Side-chain edits in a nanobody modelled against Immunity protein 7

The target was Immunity protein 7 of a polymorphic toxin system, or possibly one domain of it.

Target sequence: MYQYHGWAVVIEGTGDEAGNGGKVNIYEKVKKYIEDLQPNVDVLDMKAINGQYHLWMTGLWNREPSSKFSPAEIMNNIGIIAPGSYGMLYVFNNEHPKHSNEFKVYVLARGNVEEKNDPFLSPLIPVVADDSDI

Starting nanobody, numbered sequentially along the chain like the target: QVQLQESGGGLVEAGGSLRLSCLGSGLVSRIYAVGWFRQAPGKEREFVASIFRDDGSTNYADSVKGRFTISRDNAKNTVYLQMSSLKPEDTAVYYCAGPLTTGGNVWGQGTQVTVSS

The predicted pose of the binder on its target:
Amino acid sequence: MYQYHGWAVVIEGTGDEAGNGGKVNIYEKVKKYIEDLQPNVDVLDMKAINGQYHLWMTGLWNREPSSKFSPAEIMNNIGIIAPGSYGMLYVFNNEHPKHSNEFKVYVLARGNVEEKNDPFLSPLIPVVADDSDI
Amino acid sequence: QVQLQESGGGLVEAGGSLRLSCLGSGLVSRIYAVGWFRQAPGKEREFVASIFRDDGSTNYADSVKGRFTISRDNAKNTVYLQMSSLKPEDTAVYYCAGPLTTGGNVWGQGTQVTVSS
């Protein structure tokens, strides 16, 4: 079992025109990117909400996906496309050789994704669930 | 396959200039954007600048605005980072990278930039 839950606030970096850069329509850039991926993942979507762009991803797979459709890689690519973005991704993989009973947390900030320990919902048993619930 | 290769790193005095190149090979049409990133020893990798393949629009980190310029030459499949007014704080390994239309991304191996005071 491989499950993930993630969100991001999508913010363009600072861009300049000609010689120092041009304007970036970050919503259209990120929308095009996620639309190319949507056939290969469960939930990957973005909406404009009160002038902010909110992205979320969630899914449940039998096994860990290939790296090119990995939620962590998608979050990393959001950071490359939209370097002002920030967010979090929780991943649970019960087949992980060392972390089968815990969430791996990925934090997006400043164009970079960093893996962190989860102090809130890990270990899944007994913090979140009993053995009979899994 | 898509590959990226950086070049143009070296040693330069503070206040000087340097131009980095990111050469793309293979199916470069699959790259959404090329971004430059840098990492100094003991520090997190940070975004520097990016340019989109479709329209050439650009982004810059605040720390390099007005000093660095990203550009491209589509005939040569090359993205350039022109660095001016260099500071010792700009010392790092510089990487180019890009997300792919087929999922995943591509990263170069990096080029060292050292700015002496």

All structures and outcomes described here were computed rather than measured, and real binding may differ.

1. Upon the edit Y32L in CDR1, the complex was predicted to form less readily. The binder's tyrosine had packed against K32 and Y33 on a target helix, whereas leucine reached only Y33. The smaller side chain probably covered too little of this surface. The starting design remained the template.

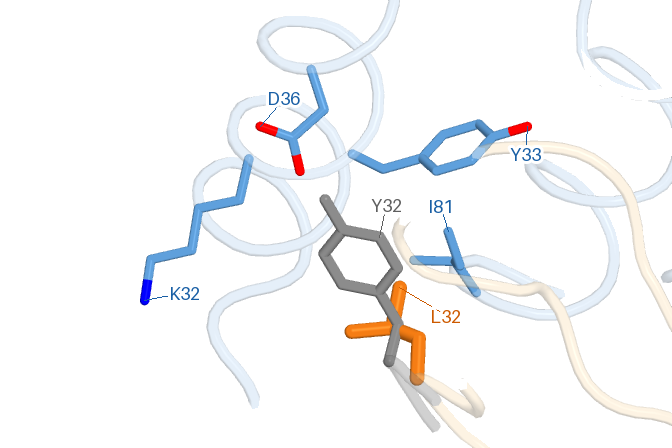
Binder edit Y32L near target K32, Y33, D36 and I81, with the old side chain in gray, the new one in orange and target residues in blue, as in all close-ups. Only one of the repeated predictions is pictured each time, with dashes for its possible hydrogen bonds; some don't hold up in repeat predictions, and the text doesn't count them.

2. The predicted effect of P99F in CDR3 was strongly unfavorable for binding. Proline had rested against the target's helical residues N77, I80 and I81, but with phenylalanine the binder could not be placed reliably. The site may have had no room for a large ring, and the edit was discarded.

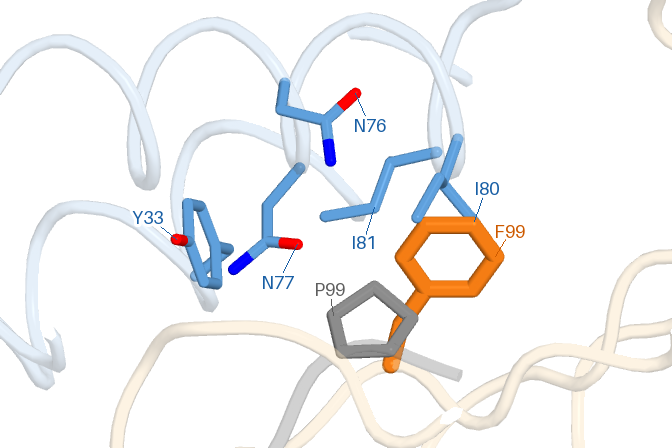
Binder edit P99F, laid onto the template's pose, with target Y33, N76, N77, I80 and I81.

3. Predicted affinity improved with T58H in CDR2. Threonine had only grazed the target's G21, G22 and V24, and histidine made no consistent contact with the target, so the contacts did not explain the gain. This candidate became the template.

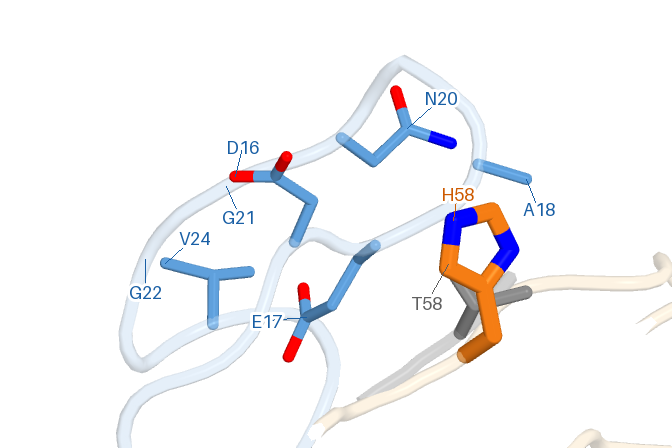
Binder edit T58H near target D16, E17, A18, N20, G21, G22 and V24.

4. With A97G in CDR3, the modelled complex formed about as readily as before. Alanine and glycine each just brushed the target's I80, suggesting that the methyl group contributed little. Elsewhere, the binder's K65 gained a salt bridge to target D16 and its P99 packed against target Y33, without net benefit. The template was kept.

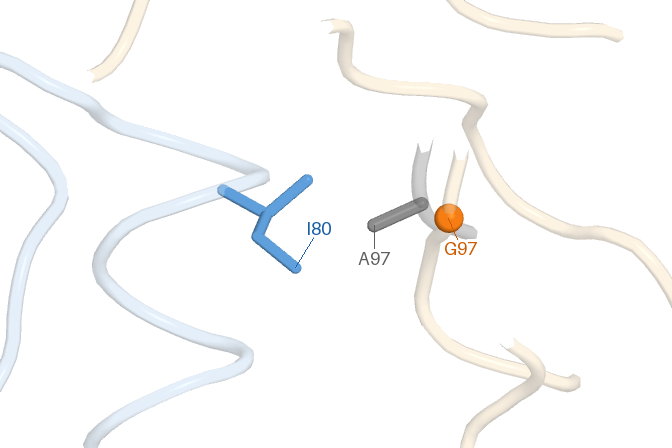
Binder edit A97G beside target I80.

5. Together, S57T in CDR2 and P99L in CDR3 were predicted to be highly unfavorable for binding. Serine had hardly reached the target's K29, while threonine packed on both V24 and K29. Leucine kept proline's contacts with target N77 and I81 but exchanged I80 for Y33. The binder's F47 gained a backbone hydrogen bond to target N112, and its G104 lost one to target N77. Extra bulk at position 99 may have displaced CDR3, although the two edits could not be separated. Neither was retained.

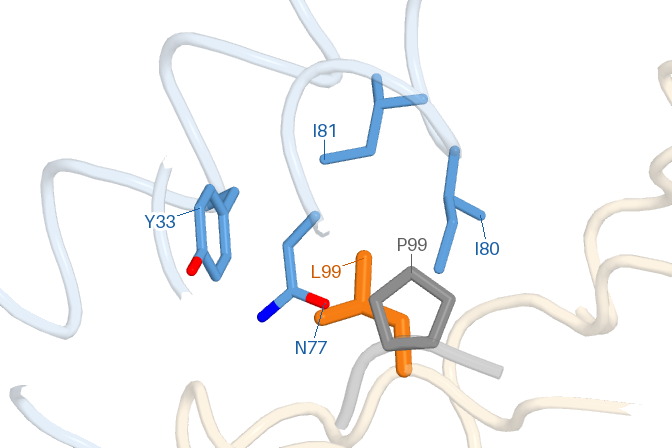
Binder edit P99L with target Y33, N77, I80 and I81.

6. Computed affinity fell sharply with L100I in CDR3. Both isomers made only marginal contact with the target's Y33, leaving the loss unexplained by the interface. Isoleucine branches closer to the backbone and might have altered the loop's shape. Leucine stayed in the template.

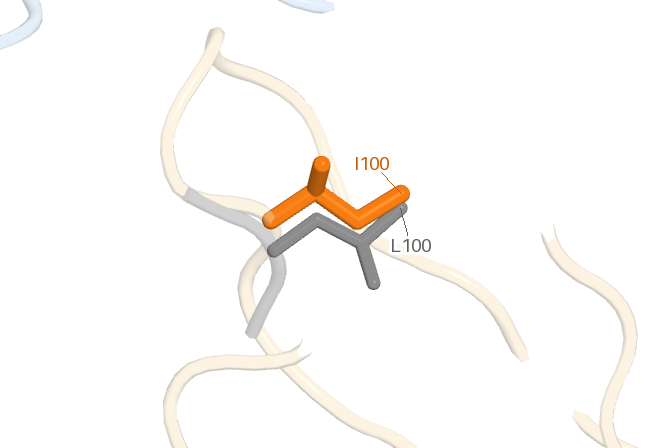
Binder edit L100I, with no target residue close enough to be drawn.

7. After F52K in CDR2, the complex was expected to form far less readily. Phenylalanine had packed against the target's K29 and I81, and the lysine candidate had no dependable binding pose. The edit removed a broad nonpolar face and put a positive charge near a target lysine, either of which could have mattered. It was not adopted.

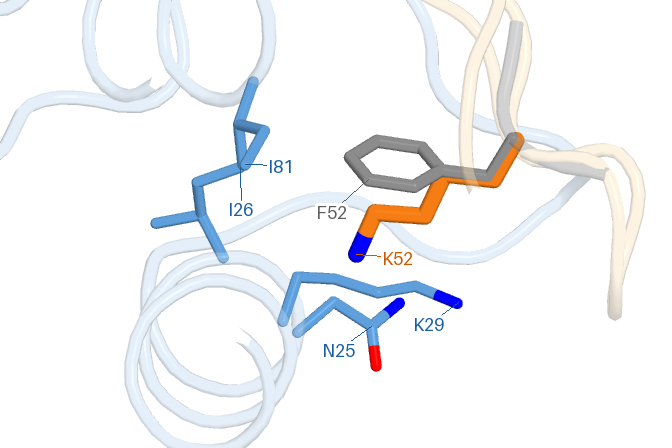
Binder edit F52K, laid onto the template's pose, with target N25, I26, K29 and I81.

8. The combined effect of Y32M in CDR1 and F52R in CDR2 was modelled as strongly unfavorable for binding. In the current template, the binder's Y32 hydrogen-bonded to the backbone of target K29 and packed on K29, K32 and I81, while its F52 also lay against K29 and I81. The candidate's placement was too uncertain to assign new contacts. Stripping both rings from this shared patch was a plausible cause, though neither edit could be blamed individually. Both were dropped.

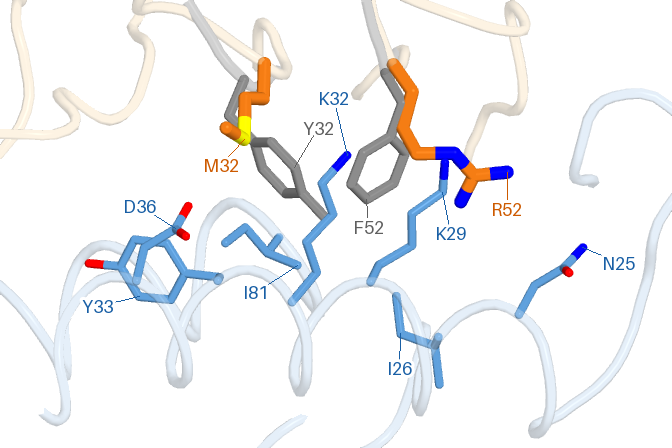
Binder edits Y32M and F52R, laid onto the template's pose, with target N25, I26, K29, K32, Y33, D36 and I81.

9. Predicted affinity was severely compromised by G103A in CDR3. Glycine had skimmed the target's L37 and K68, whereas alanine packed against K68 and F69 in a target loop. The added packing evidently did not help, perhaps because CDR3 needed a backbone conformation more accessible to glycine. The template was unchanged.

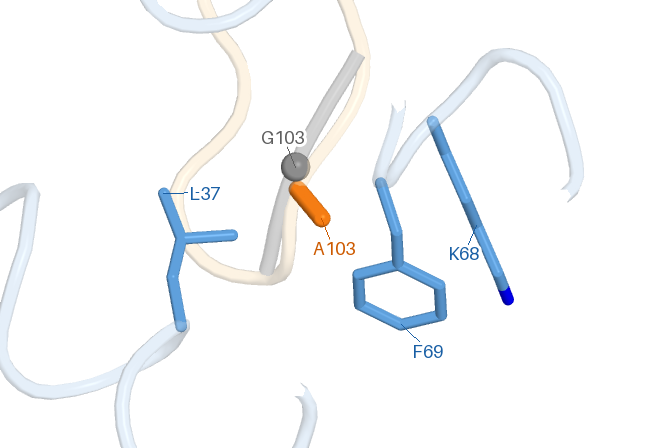
Binder edit G103A with target L37, K68 and F69.

10. Upon F52D in CDR2, the modelled complex formed much less readily. Aspartate packed on the target's K29 and formed a salt bridge with it, but lost phenylalanine's contact with I81. The binder's D54 switched its salt bridge from target K29 to K32, and binder Y32 and S57 gained hydrogen bonds to target D36 and K29, respectively. These polar contacts apparently could not replace the ring's packing, and the edit was set aside.

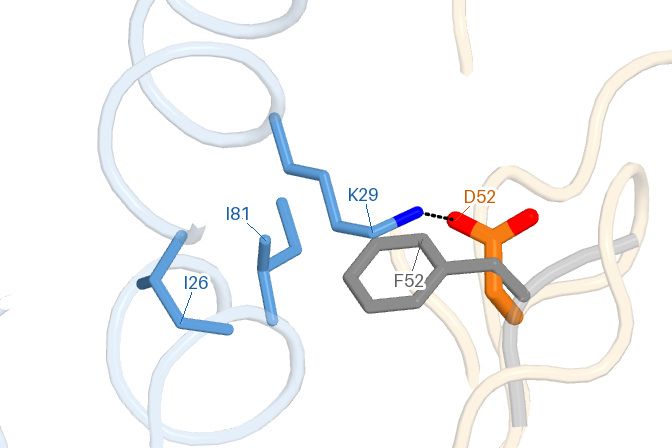
Binder edit F52D with target I26, K29 and I81.

11. The CDR2 pair G56M and N59K had a strongly unfavorable predicted effect on binding. Glycine had made no regular target contact, and asparagine had packed against the target's E12 and P83. No trustworthy pose emerged for the candidate, so the contacts could not show whether either edit or both caused the loss. Neither was carried forward.

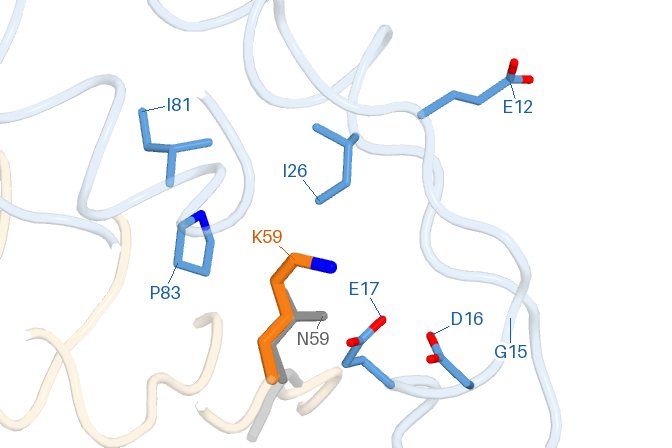
Binder edit N59K with target E12, G15, D16, E17, I26, I81 and P83.

12. Expected affinity dropped steeply with F52L in CDR2. Leucine still packed on the target's K29 but no longer on I81, and the binder shifted. Its S50 gained a hydrogen bond to the backbone of target I80, while its R45 lost a backbone hydrogen bond to target N112. Nonpolar character alone thus seemed insufficient: position 52 probably needed the ring's size and shape to span K29 and I81. Phenylalanine was retained.

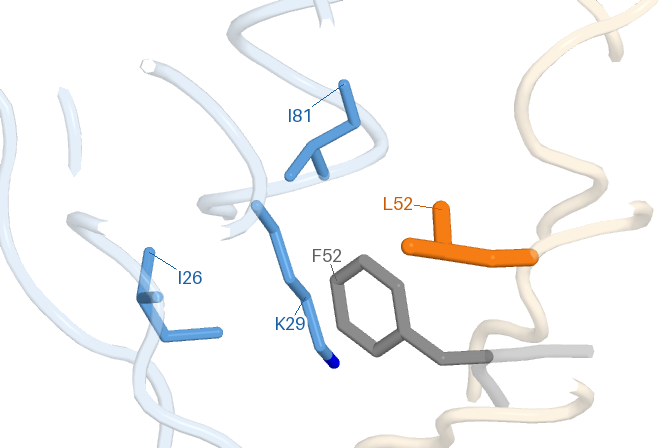
Binder edit F52L with target I26, K29 and I81.

13. With G56S in CDR2, the complex was predicted to form far less readily. Glycine had not engaged the target consistently, and serine only lightly touched its G19, G21, G22 and K29. The pose moved, and the neighboring binder residue D55 lost its salt bridge to target K29. Glycine may have allowed the turn that positioned this aspartate, which would also fit the earlier candidate containing G56M. The template stood.

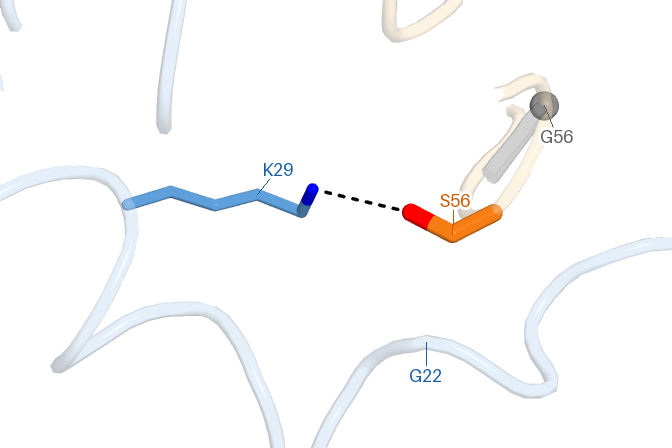
Binder edit G56S, with the template laid onto the new pose, near target G22 and K29.

14. The computed effect of Y32T in CDR1 was very unfavorable for binding. Tyrosine's hydrogen bond to the backbone of target K29 and its packing on K29, K32 and I81 all disappeared, and threonine found no stable contact in their place. Although it also carries a hydroxyl, threonine was probably too short to reach the target. The edit was not kept.

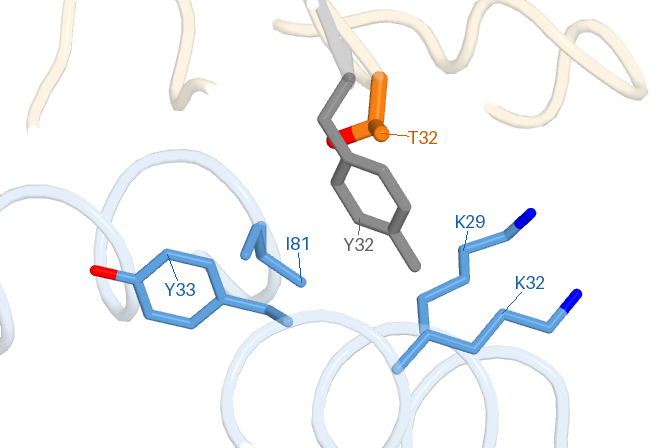
Binder edit Y32T with target K29, K32, Y33 and I81.

15. Predicted affinity rose with P99A in CDR3. Alanine preserved proline's packing on the target's N77 and I80 but gave up I81. The binder's S50 now also packed on I80 and hydrogen-bonded to its backbone. A smaller, less constrained residue may have let the binder settle more closely on this helix, consistent with the losses in the candidates carrying phenylalanine or leucine here. This candidate, which already included T58H, became the template.

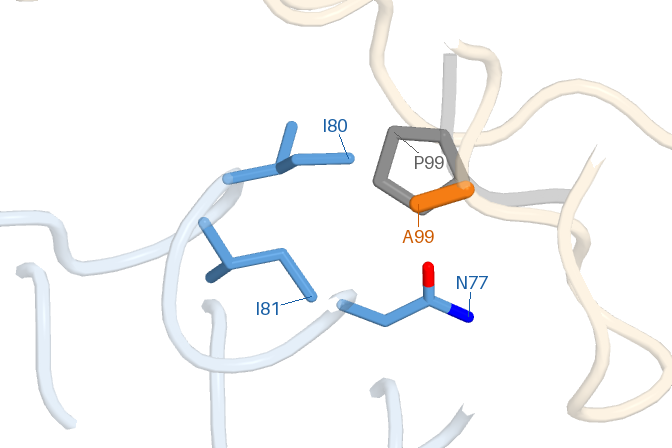
Binder edit P99A with target N77, I80 and I81.

16. Upon G104R and N105S together in CDR3, the modelled complex formed more readily. Arginine kept glycine's backbone hydrogen bond to target N77 and added packing and a salt bridge with target E73, along with a hydrogen bond to the backbone of target S67. Serine retained asparagine's contacts with E73 and N77 and added a hydrogen bond to the E73 backbone. Elsewhere, the binder's L100 gained a backbone hydrogen bond to target Y33, while its Y32 stopped packing on target K29. Charge pairing and a fuller hydrogen-bond network plausibly suited this polar stretch of helix, but neither edit was tested alone. Both entered the template.

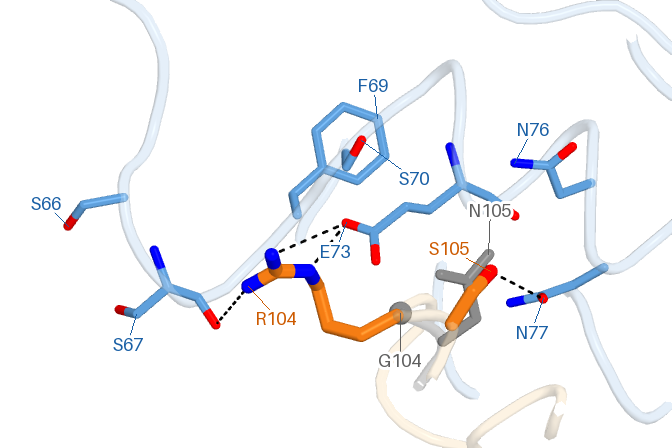
Binder edits G104R and N105S with target S66, S67, F69, S70, E73, N76 and N77.

17. The predicted effect of Y32F in CDR1 was roughly neutral for binding. Phenylalanine lost the hydrogen bond to the backbone of target K29 but preserved the packing on target K32, Y33 and I81, and the binder's H58 picked up a contact with target D16. Given the losses with leucine and threonine, the aromatic ring appeared to matter more than the hydroxyl. The template kept its tyrosine.

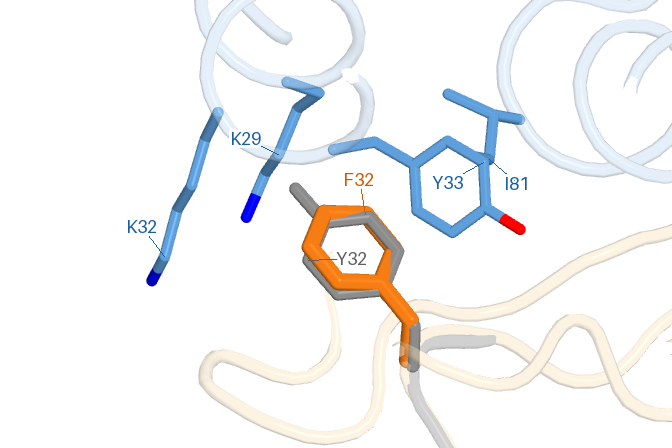
Binder edit Y32F with target K29, K32, Y33 and I81.

18. Computed affinity was essentially unaltered by V34Y in CDR1 combined with S57G in CDR2. Valine and tyrosine both made only glancing contact with the target's I80, while glycine loosened the packing that serine had made on target V24. Both positions seemed peripheral to the interface, although opposing effects could have cancelled. Neither edit was adopted.

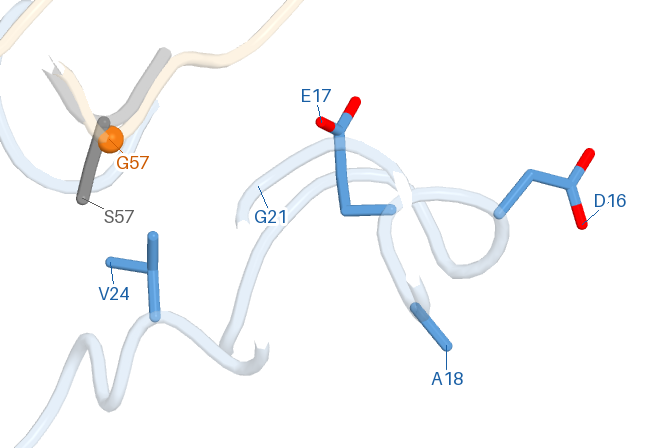
Binder edit S57G with target D16, E17, A18, G21 and V24.

The best design overall was candidate 16, carrying T58H, P99A, G104R and N105S. It was predicted to bind far better than the starting nanobody, and its interface was modelled with confidence.

Final sequence: QVQLQESGGGLVEAGGSLRLSCLGSGLVSRIYAVGWFRQAPGKEREFVASIFRDDGSHNYADSVKGRFTISRDNAKNTVYLQMSSLKPEDTAVYYCAGALTTGRSVWGQGTQVTVSS

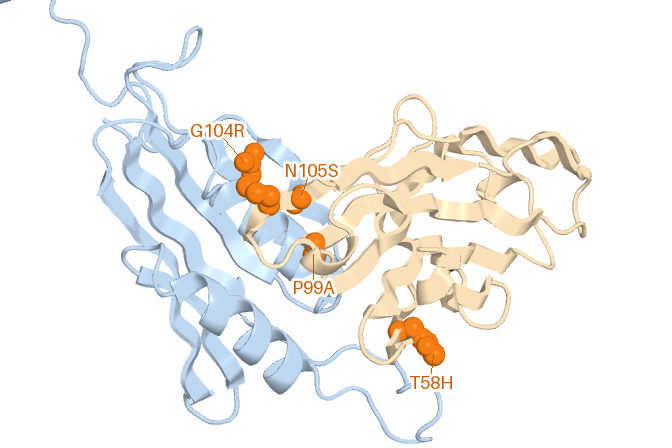
The whole final complex, with the target in pale blue, the binder in pale orange and the side chains that differ from the start as orange spheres.

The predictions favored a binder that covered the target's helical patch of K29, K32, Y33 and I81 with aromatic rings: tyrosine or phenylalanine at binder position 32, and phenylalanine at 52. Alongside them, binder D54 and D55 paired with the charge of target K29. Against target N77 and I80, the small alanine was preferred at binder position 99, and the binder's R104 and S105, as a pair, suited the polar surface around target S67, E73 and N77. Histidine was favored over threonine at binder position 58 for no evident reason. The binder's framework residues F37, R45 and F47 extended the interface over target I80, P83 and G111 to V113, but were never varied.

The changes to avoid, according to the predictions, were loss of the ring at binder position 32 or 52, added bulk at 99, isoleucine in place of L100, and even small side chains in place of G56 or G103. New contacts were not enough in themselves, and the favored design kept the aromatic packing and both of these glycines intact.